The target is a YoeB family toxin from a type II toxin-antitoxin system of Herbaspirillum.

Target sequence: MKLLLTPGAAEDLDFWQATDRPFAEKICRILRKLKHGQPLPGHQITQLPLNLHGLNAVRVSAEHRIVFERLRDDIIVHQCRFHI

Starting antibody Fv: VH: QVQLVQSGAEVKKPGASVKVSCKASGYTSTDHSISWVRQAPGQGIEWMGWISQMLDVTNYAQKVQGRVTMTTDRSTSTAYMDLRSLRSDDTAVYYCARNIFSSSSSSNHILDMEVWGQGTTVTVSS VL: DVVMTQSPLSLPVTLGQPASISCRSSQSLSSLFRPNGLNWFQQRPGQSPRRLIYKVSNRSSGVPDRFSGSGSGTDFTLKISRVEAEDVGFYYCMQDLALPITFGGGTKVEIK

The predicted pose of the binder on its target:
């Protein structure tokens, strides 16, 4: 199972690394768990509304989500800053 | 003032491999994403892939998938692009480019591919 | 892949006159996640590419205000209000919304 970041998701992670490294590390731990099919205790995965076709959100904090989709055996991360 | 310094020019035969290095210098405490692109003589810019340094996750362009490996060494602030099974149409100038955190008067943001290396000429000829 | 089509491929210009370069994408560069995923790069002869414009219309630091970007959806434009001799070179649009990152084919700007 591959973990793929869109340019925007990579940008978000670079932002956190520059501004709040502990939060960036929290996001990385969540992403590694997603890659390996591991449970996410303390985080909720929510399917986003139907018009967002197969997108999922992981709550990282009140203001921030990881938005991803599953495509075959790959996980594509679209965003890890802000929420939709 | 981050600068990217790439390894020197390479001349290779078809079937060989090349490993281009890209060392960040200046203030280098960040693990920002690094892109690799190439430009064949007289041609446009082709994206080859990029690596998220913090996750060590890579995305490769379809055209080079299976022949390229991108890695980083955080202890030396150096990224590497290893291209195998070289062909004559791999002759190009290879660039690394890094995202940069920008603090503007109104917001903080990342500029994608803001800093570029000087380029590494790779010539593949028999 | 998102195909980026530039026109014209060659743009001879007179010093002090305006120049305009078009870039068209095969799909919209605005999404729910990232609006305005369109960038412009300049490559002067013998140099590495340099970003001029990000997110359609924002000038990078140190870029003269004679450069401006506009557009939305699939149609984008780079304008140079008064061409100077130092503006000779190649110009590329680039989208960073979708994987893979793709560039336009380039526009050569030269003084006639």
């Amino acid at each position: 199972m591959k973990l793929l970041l869109t340019p925007g998701a990579a940008e978000d992670l670079d932002f956190w690394q520059a501004t709040d490294r502990p939060f960036a590390e929290k996001i990385c731990r969540i992403l590694r768990k997603l890659k390996h099919g591991q449970p996410l205790p303390g985080h909720q995965i929510t399917q986003l509304p139907l018009n967002l076709h197969g997108l999922n959100a992981v709550r990282v904090s009140a203001e921030h989500r990881i938005v991803f989709e599953r495509l075959r055996d790959d996980i594509i991360v679209h965003q890890c800053r802000f929420h939709i | 003032q981050v600068q990217l310094v790439q390894s020197g020019a390479e001349v290779k035969k078809p079937g060989a491999s090349v490993k281009v290095s890209c060392k960040a210098s200046g203030y280098t405490s960040t693990d920002h994403s690094i892109s690799w692109v190439r430009q064949a003589p007289g041609q446009g810019i082709e994206w080859m892939g990029w690596i998220s340094q913090m996750l060590d996750v890579t995305n490769y362009a379809q055209k080079v998938q299976g022949r390229v490996t991108m890695t980083t060494d955080r202890s030396t602030s150096t990224a590497y692009m290893d291209l195998r099974s070289l062909r004559s149409d791999d002759t190009a100038v290879y660039y690394c480019a890094r995202n940069i955190f920008s603090s503007s008067s109104s917001s903080n943001h990342i500029l994608d591919m803001e800093v570029w290396g000087q380029g590494t000429t790779v010539t593949v000829s028999s | 892949d998102v195909v980026m089509t530039q026109s014209p491929l060659s743009l001879p210009v007179t010093l002090g006159q305006p120049a305009s370069i078009s870039c068209r994408s095969s799909q919209s560069l605005s999404s729910l996640f990232r609006p305005n995923g369109l960038n412009w790069f300049q490559q002067r002869p013998g140099q590495s590419p340099r970003r001029l414009i990000y997110k359609v219309s924002n000038r990078s630091s140190g870029v003269p205000d004679r450069f401006s970007g506009s557009g939305s959806g699939t149609d984008f434009t780079l304008k140079i209000s008064r061409v100077e001799a130092e503006d000779v070179g190649f110009y590329y649009c680039m989208q960073d919304l979708a994987l893979p990152i793709t560039f336009g084919g380039g526009t050569k700007v030269e003084i006639k």

Every structure here is computed, and every effect on binding is a prediction, not a measurement.

We begin with threonine in place of heavy-chain Ser33, numbering sequentially along each chain. The serine hydrogen-bonds to target Asp14 through both backbone and side chain. The substitution appears inconsequential for predicted binding, so we keep serine. Threonine makes the same bonds, presumably because it retains the hydroxyl.

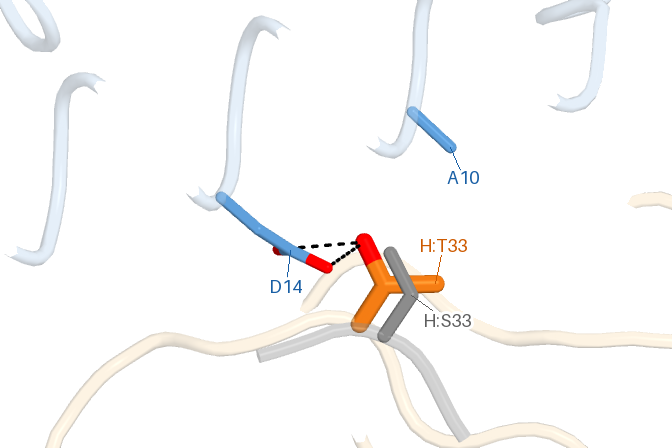
Threonine in place of heavy-chain Ser33 near target Ala10 and Asp14, with the old side chain gray, the new one orange and target residues blue. These views use one predicted model apiece and draw its polar contacts as dashes; a bond that most other predictions lack is treated as absent in the text.

Next come phenylalanine in place of heavy-chain Asp31, tyrosine for Phe101 and glutamate for Asp112, plus phenylalanine for light-chain Leu32. Asp31 pairs with target Arg21, Phe101 rests against target Phe15, Ala18 and Thr19, Asp112 grazes target Pro7, and Leu32 meets target Leu52 and Ile84. The computed verdict is detrimental. The salt bridge disappears and Tyr101 shifts to target Glu11 and Asp14, either of which could contribute.

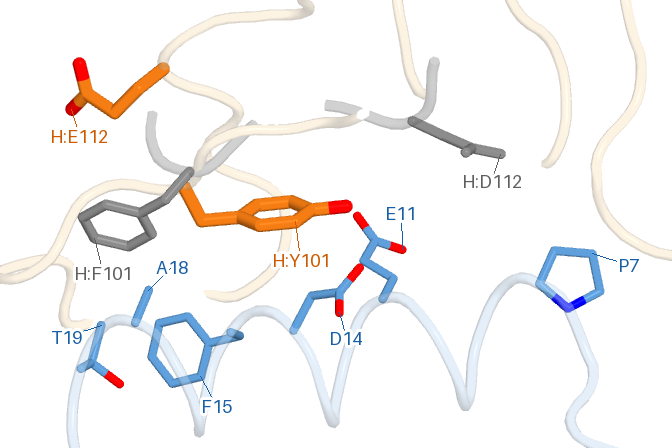
Heavy-chain Tyr101 and Glu112 replacing phenylalanine and aspartate, with target Pro7, Glu11, Asp14 and Phe15.

Now take tyrosine in place of heavy-chain Ser52 and leucine for Thr58, with tyrosine for light-chain Leu32 and glutamate for Asp96. Leu32 aside, these residues only skim the target. The binder ends up with about the same predicted affinity, and we set this design aside. Tyr52 touches target Leu13 and hydrogen-bonds to target Gln17, but heavy-chain Leu55 loses target Leu5 and Leu13, so gains and losses may cancel.

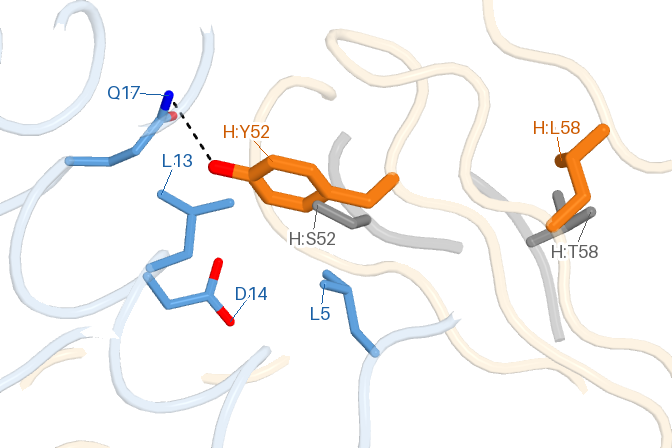
Heavy-chain Tyr52 and Leu58 replacing serine and threonine, with target Leu5, Leu13 and Gln17.

Suppose we put tyrosine in place of heavy-chain Phe101 and alanine for Ile110, with serine for light-chain Asp96 and aspartate for Leu97. The heavy-chain pair flanks target Phe15, while the light-chain pair brushes target Pro7. So edited, the binder is expected to bind far less strongly. Ala110 has only a backbone bond to target Glu11, and Tyr101 keeps only target Phe15, suggesting too little nonpolar cover on this helix.

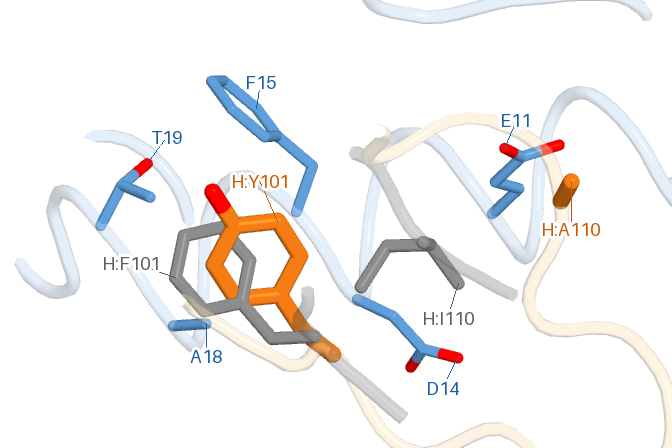
Heavy-chain Tyr101 and Ala110 replacing phenylalanine and isoleucine, with target Glu11, Asp14 and Phe15.

Consider valine in place of heavy-chain Ser33, arginine for Asn99 and glycine for Asn108, plus glutamine for light-chain Ala98. Ser33 and Asn99 hydrogen-bond to target Asp14; the others make glancing contact. The combination appears beneficial to predicted binding, and all four substitutions enter the best design so far. Val33 keeps the backbone bond and adds contact with target Ala10, while Arg99 forms a salt bridge with target Glu11. Positive charge plausibly suits this acidic helix, though no substitution is tested alone.

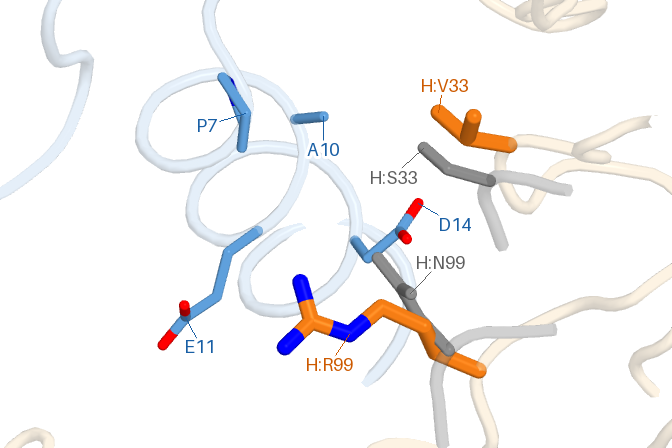
Heavy-chain Val33 and Arg99 replacing serine and asparagine, with target Ala10, Glu11 and Asp14.

On that base we try lysine in place of heavy-chain Val33 and threonine for Trp50, with leucine for light-chain Phe33 and tyrosine for Arg34. Val33 and Trp50 meet target Ala10, Phe33 lies against target Leu55, Val67, His78 and Ile84, and Arg34 pairs with target Asp12. The computed verdict is strongly detrimental. No reliable binding arrangement emerges, perhaps because several anchors change at once.

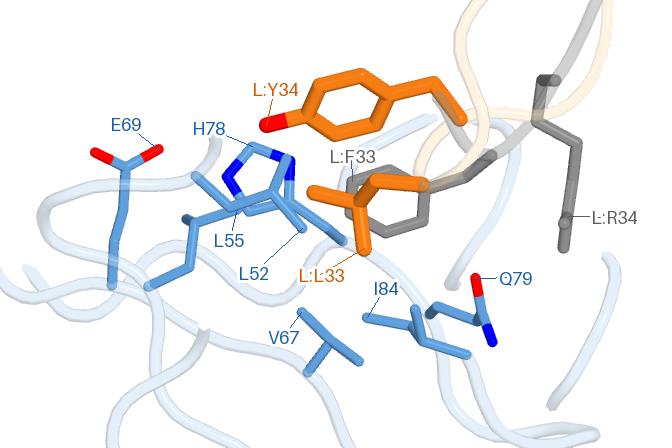
Light-chain Leu33 and Tyr34 replacing phenylalanine and arginine, with target Leu55, Val67, His78 and Ile84.

As for tyrosine in place of heavy-chain Ser105, which has no lasting hold on the target, modelled binding ends up about as before. The ring finds no partner either, and serine stays.

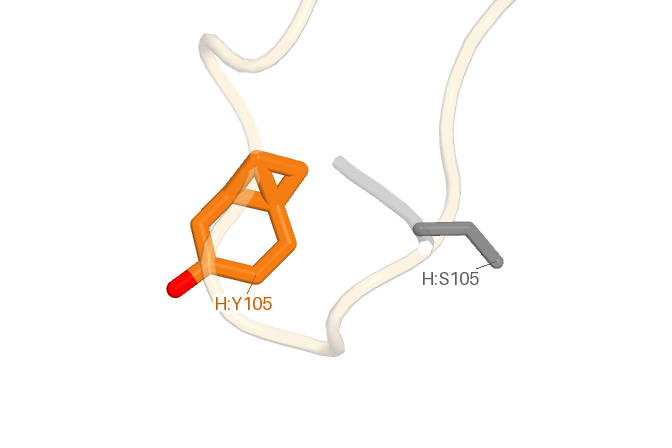
Tyrosine in place of heavy-chain Ser105, with the old binder overlaid on the new pose and no target residue near enough to draw.

If we put leucine in place of light-chain Ser30, also clear of the target, the binder is predicted to bind about as strongly. Leucine likewise reaches nothing, and we leave it out.

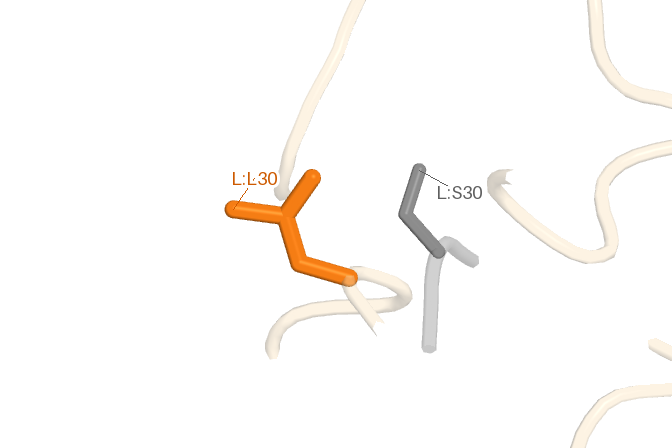
Leucine in place of light-chain Ser30, with no target residue near enough to draw.

The next design has aspartate in place of both heavy-chain Met54 and Leu55, leucine for Thr58 and arginine for Leu111. Met54 lies along target Gln17 and Cys28, Leu55 nestles against target Leu5, Leu13, Cys28 and Leu31, and the other two sit free. This appears highly detrimental to predicted binding. The complex cannot be modelled with confidence, probably because charges are costly to bury in so greasy a patch.

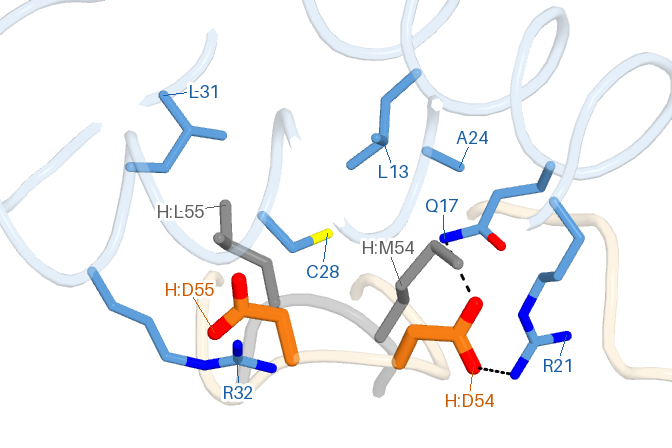
Aspartates replacing heavy-chain Met54 and Leu55, with target Leu13, Gln17, Cys28 and Leu31.

Then we have alanine in place of heavy-chain Val33, isoleucine for Val57, tyrosine for Phe101 and lysine for Ser106. Val33 touches target Ala10 and Asp14, Val57 target Leu3, and Phe101 target Glu11 and Phe15; Ser106 is unengaged. Computation judges the set strongly detrimental. Ala33 retains only its backbone bond, and hydrogen bonds to target Gln17 and Leu3 vanish elsewhere. Ile57 and Tyr101 gain contacts, however, so the contacts explain this only partly.

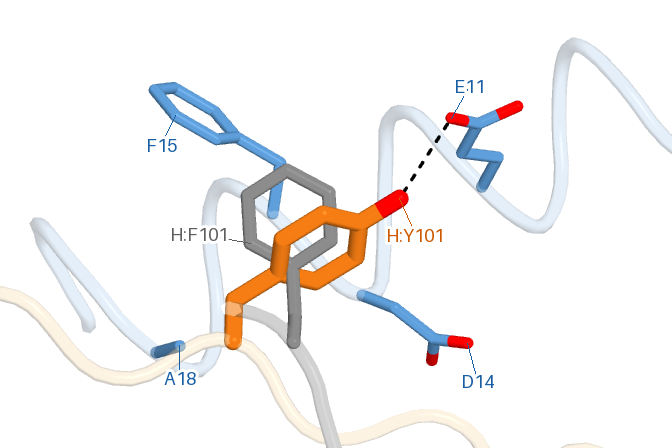
Tyrosine in place of heavy-chain Phe101, with target Glu11, Asp14, Phe15 and Ala18.

What about alanine in place of heavy-chain Ser52, which grazes target Leu5 and Leu13? The binder ends up with better predicted binding, and this becomes the best design so far. Alanine itself scarcely touches the target, but heavy-chain Met54 now reaches target Leu13, and the backbones of heavy-chain Leu55 and Asp56 hydrogen-bond to target Lys35. Removing a hydroxyl beside nonpolar residues may let the loop settle differently.

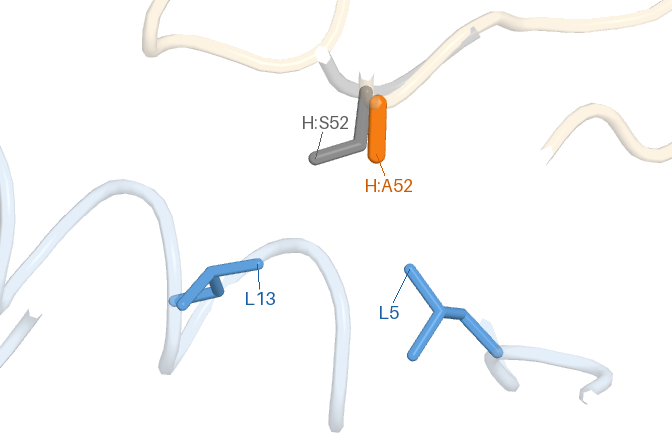
Alanine in place of heavy-chain Ser52, with target Leu5 and Leu13.

From there, take isoleucine in place of heavy-chain Trp50, methionine for Val57 and leucine for Phe101, plus phenylalanine for light-chain Gln98. Trp50 spans target Leu5, Thr6, Pro7 and Ala10, Val57 meets target Leu3 and Lys35, Phe101 covers target Glu11, Asp14 and Phe15, and Gln98 brushes target Pro7. With these, the binder is expected to bind much less strongly. Ile50 merely grazes target Leu5, Leu101 loses target Glu11, and backbone-mediated bonds to target Leu3 and Lys35 break, so the cost may be shared.

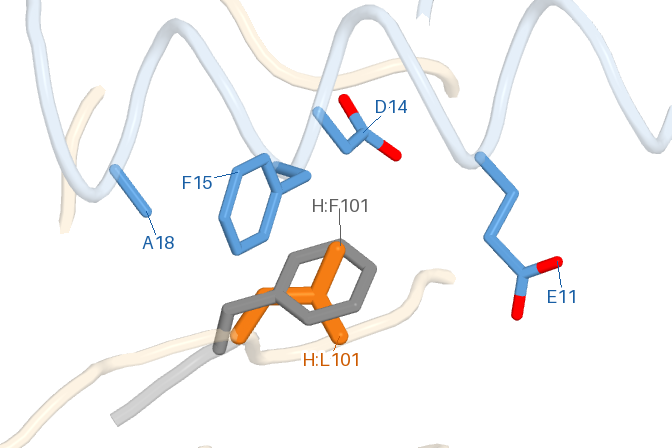
Leucine in place of heavy-chain Phe101, with target Glu11, Asp14 and Phe15.

Now we put glycine in place of heavy-chain Asp31 and leucine for His32, with leucine for light-chain Lys55 and phenylalanine for Leu99. In order, the old residues skim target Gln17, touch Asp14, pair with Glu11 and lean on Pro7. The set appears very detrimental to modelled binding. Leu32 reaches target Leu13 and Gln17 while heavy-chain Met54 loses both, hinting at displacement, and the Lys55 salt bridge goes.

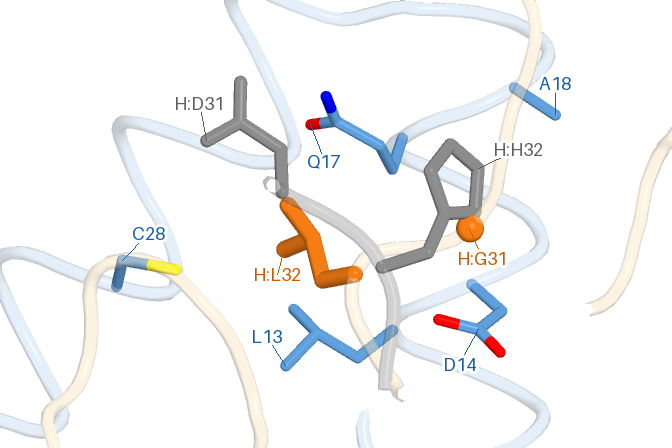
Heavy-chain Gly31 and Leu32 replacing aspartate and histidine, with target Leu13, Asp14 and Gln17.

We return to isoleucine in place of heavy-chain Trp50, now with glutamine for light-chain Lys55, phenylalanine for Asp96 and isoleucine for Leu99. Trp50, Asp96 and Leu99 all touch target Pro7, and Lys55 pairs with target Glu11. The computed verdict is inconsequential, so none is kept. Ile50 holds only target Leu5, but Phe96 and Ile99 cover target Pro7, and heavy-chain Arg99 pairs with target Glu11. Neighbors can apparently compensate for losing the tryptophan and lysine.

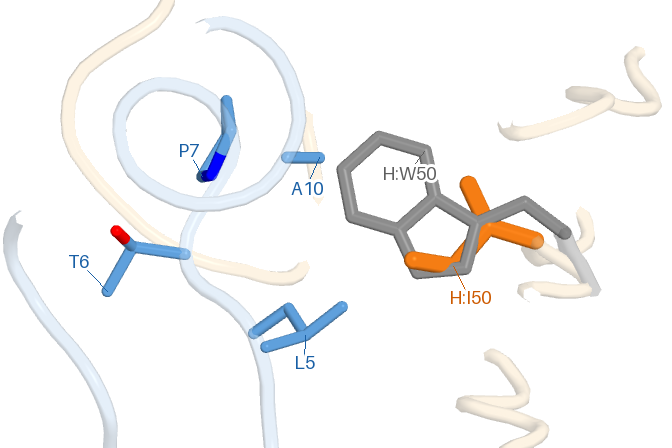
Isoleucine in place of heavy-chain Trp50, with target Leu5, Thr6, Pro7 and Ala10.

Next is tyrosine in place of heavy-chain His32, heavy-chain Val33 and light-chain Ile101, with valine for heavy-chain Ile110. His32 and Val33 contact target Asp14, Ile101 target Pro7, and Ile110 target Phe15. The binder ends up far worse in predicted binding. Tyr32 and Tyr33 both lose target Asp14, Val110 leaves target Phe15, and heavy-chain Trp50 slips off target Thr6 and Pro7. Crowding is a plausible cause.

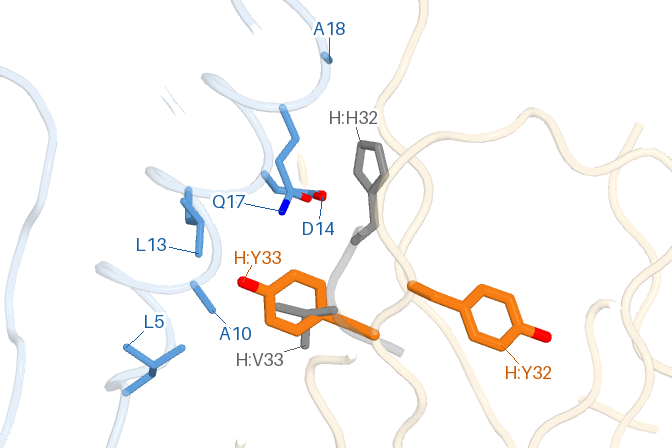
Tyrosines replacing heavy-chain His32 and Val33, with target Leu5, Ala10 and Asp14.

Suppose we use alanine in place of heavy-chain Met54, glutamate for Leu55, tyrosine for Phe101 and phenylalanine for Ile110. The first pair covers target Leu13 and Cys28, the second target Phe15. The binder is then predicted to bind far less strongly. Ala54 makes only faint contact and Glu55 keeps just target Cys28, again suggesting that this patch needs substantial nonpolar side chains.

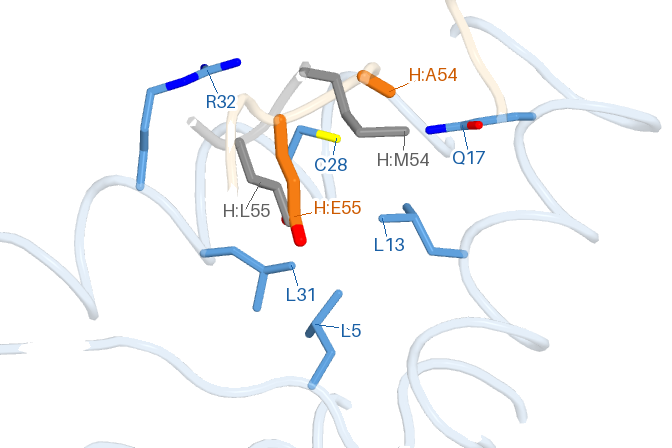
Heavy-chain Ala54 and Glu55 replacing methionine and leucine, with target Leu5, Leu13, Cys28 and Leu31.

Consider lysine in place of heavy-chain Asp56 and tyrosine for Thr58, with tryptophan for light-chain Phe33 and asparagine for Arg34. Asp56 bonds to target Lys35, Thr58 skims target Lys2, Phe33 occupies the target's Val67 and Ile84 patch, and Arg34 grips target Gly8 and Asp12. This appears severely detrimental to predicted binding. Trp33 loses target Val67 and Ile84, Asn34 cannot replace the salt bridge, and the bonds to target Lys35 disappear, all of which may matter.

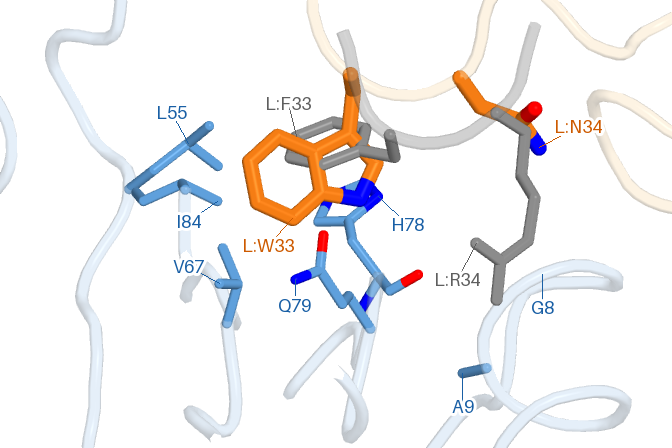
Light-chain Trp33 and Asn34 replacing phenylalanine and arginine, with target Gly8, Val67, His78 and Ile84.

Here is isoleucine in place of light-chain Leu32, which by now has no stable contact with the target. Computation finds it inconsequential, and leucine stays. Isoleucine touches target Leu52, apparently too peripheral a gain to register.

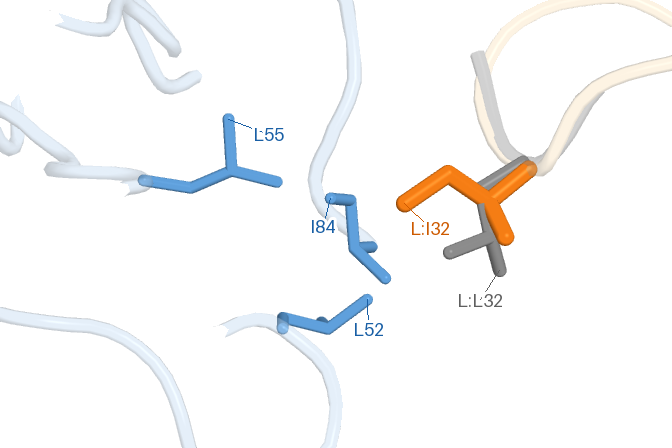
Isoleucine in place of light-chain Leu32, with target Leu52, Leu55 and Ile84.

The best design overall carries heavy-chain Val33, Ala52, Arg99 and Gly108 with light-chain Gln98. It is predicted to bind better than the starting antibody, with a confidently modelled interface.

Final sequence: VH: QVQLVQSGAEVKKPGASVKVSCKASGYTSTDHVISWVRQAPGQGIEWMGWIAQMLDVTNYAQKVQGRVTMTTDRSTSTAYMDLRSLRSDDTAVYYCARRIFSSSSSSGHILDMEVWGQGTTVTVSS VL: DVVMTQSPLSLPVTLGQPASISCRSSQSLSSLFRPNGLNWFQQRPGQSPRRLIYKVSNRSSGVPDRFSGSGSGTDFTLKISRVEAEDVGFYYCMQDLQLPITFGGGTKVEIK

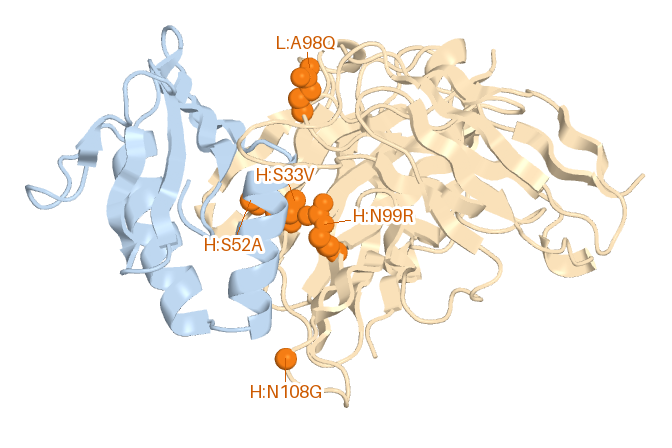
The whole final complex, with the target pale blue, the binder pale orange and side chains that differ from the start as orange spheres.

So what does this target want? The predictions favor sizeable nonpolar side chains at heavy-chain 54 and 55, against target Leu5, Leu13, Cys28 and Leu31, with alanine nearby at 52. They favor a compact residue such as valine at heavy-chain 33, keeping its backbone bond to target Asp14, and heavy-chain Phe101 and Ile110 over target Phe15. Light-chain Phe33 suits the patch around target Val67 and Ile84, and target Pro7 wants nonpolar cover from heavy-chain Trp50 or its light-chain neighbors.

The acidic helix favors positive partners: heavy-chain Arg99, which pairs with target Asp14 in the final model, light-chain Arg34 for target Asp12, and light-chain Lys55, replaceable in one design, for target Glu11.

The predictions argue against acids at heavy-chain 54 and 55, long or bulky residues at heavy-chain 33, tyrosine at heavy-chain 101, and replacing light-chain Phe33 and Arg34 together, though each warning comes from designs with several substitutions. Enlarging side chains that cannot reach the target brings no predicted gain.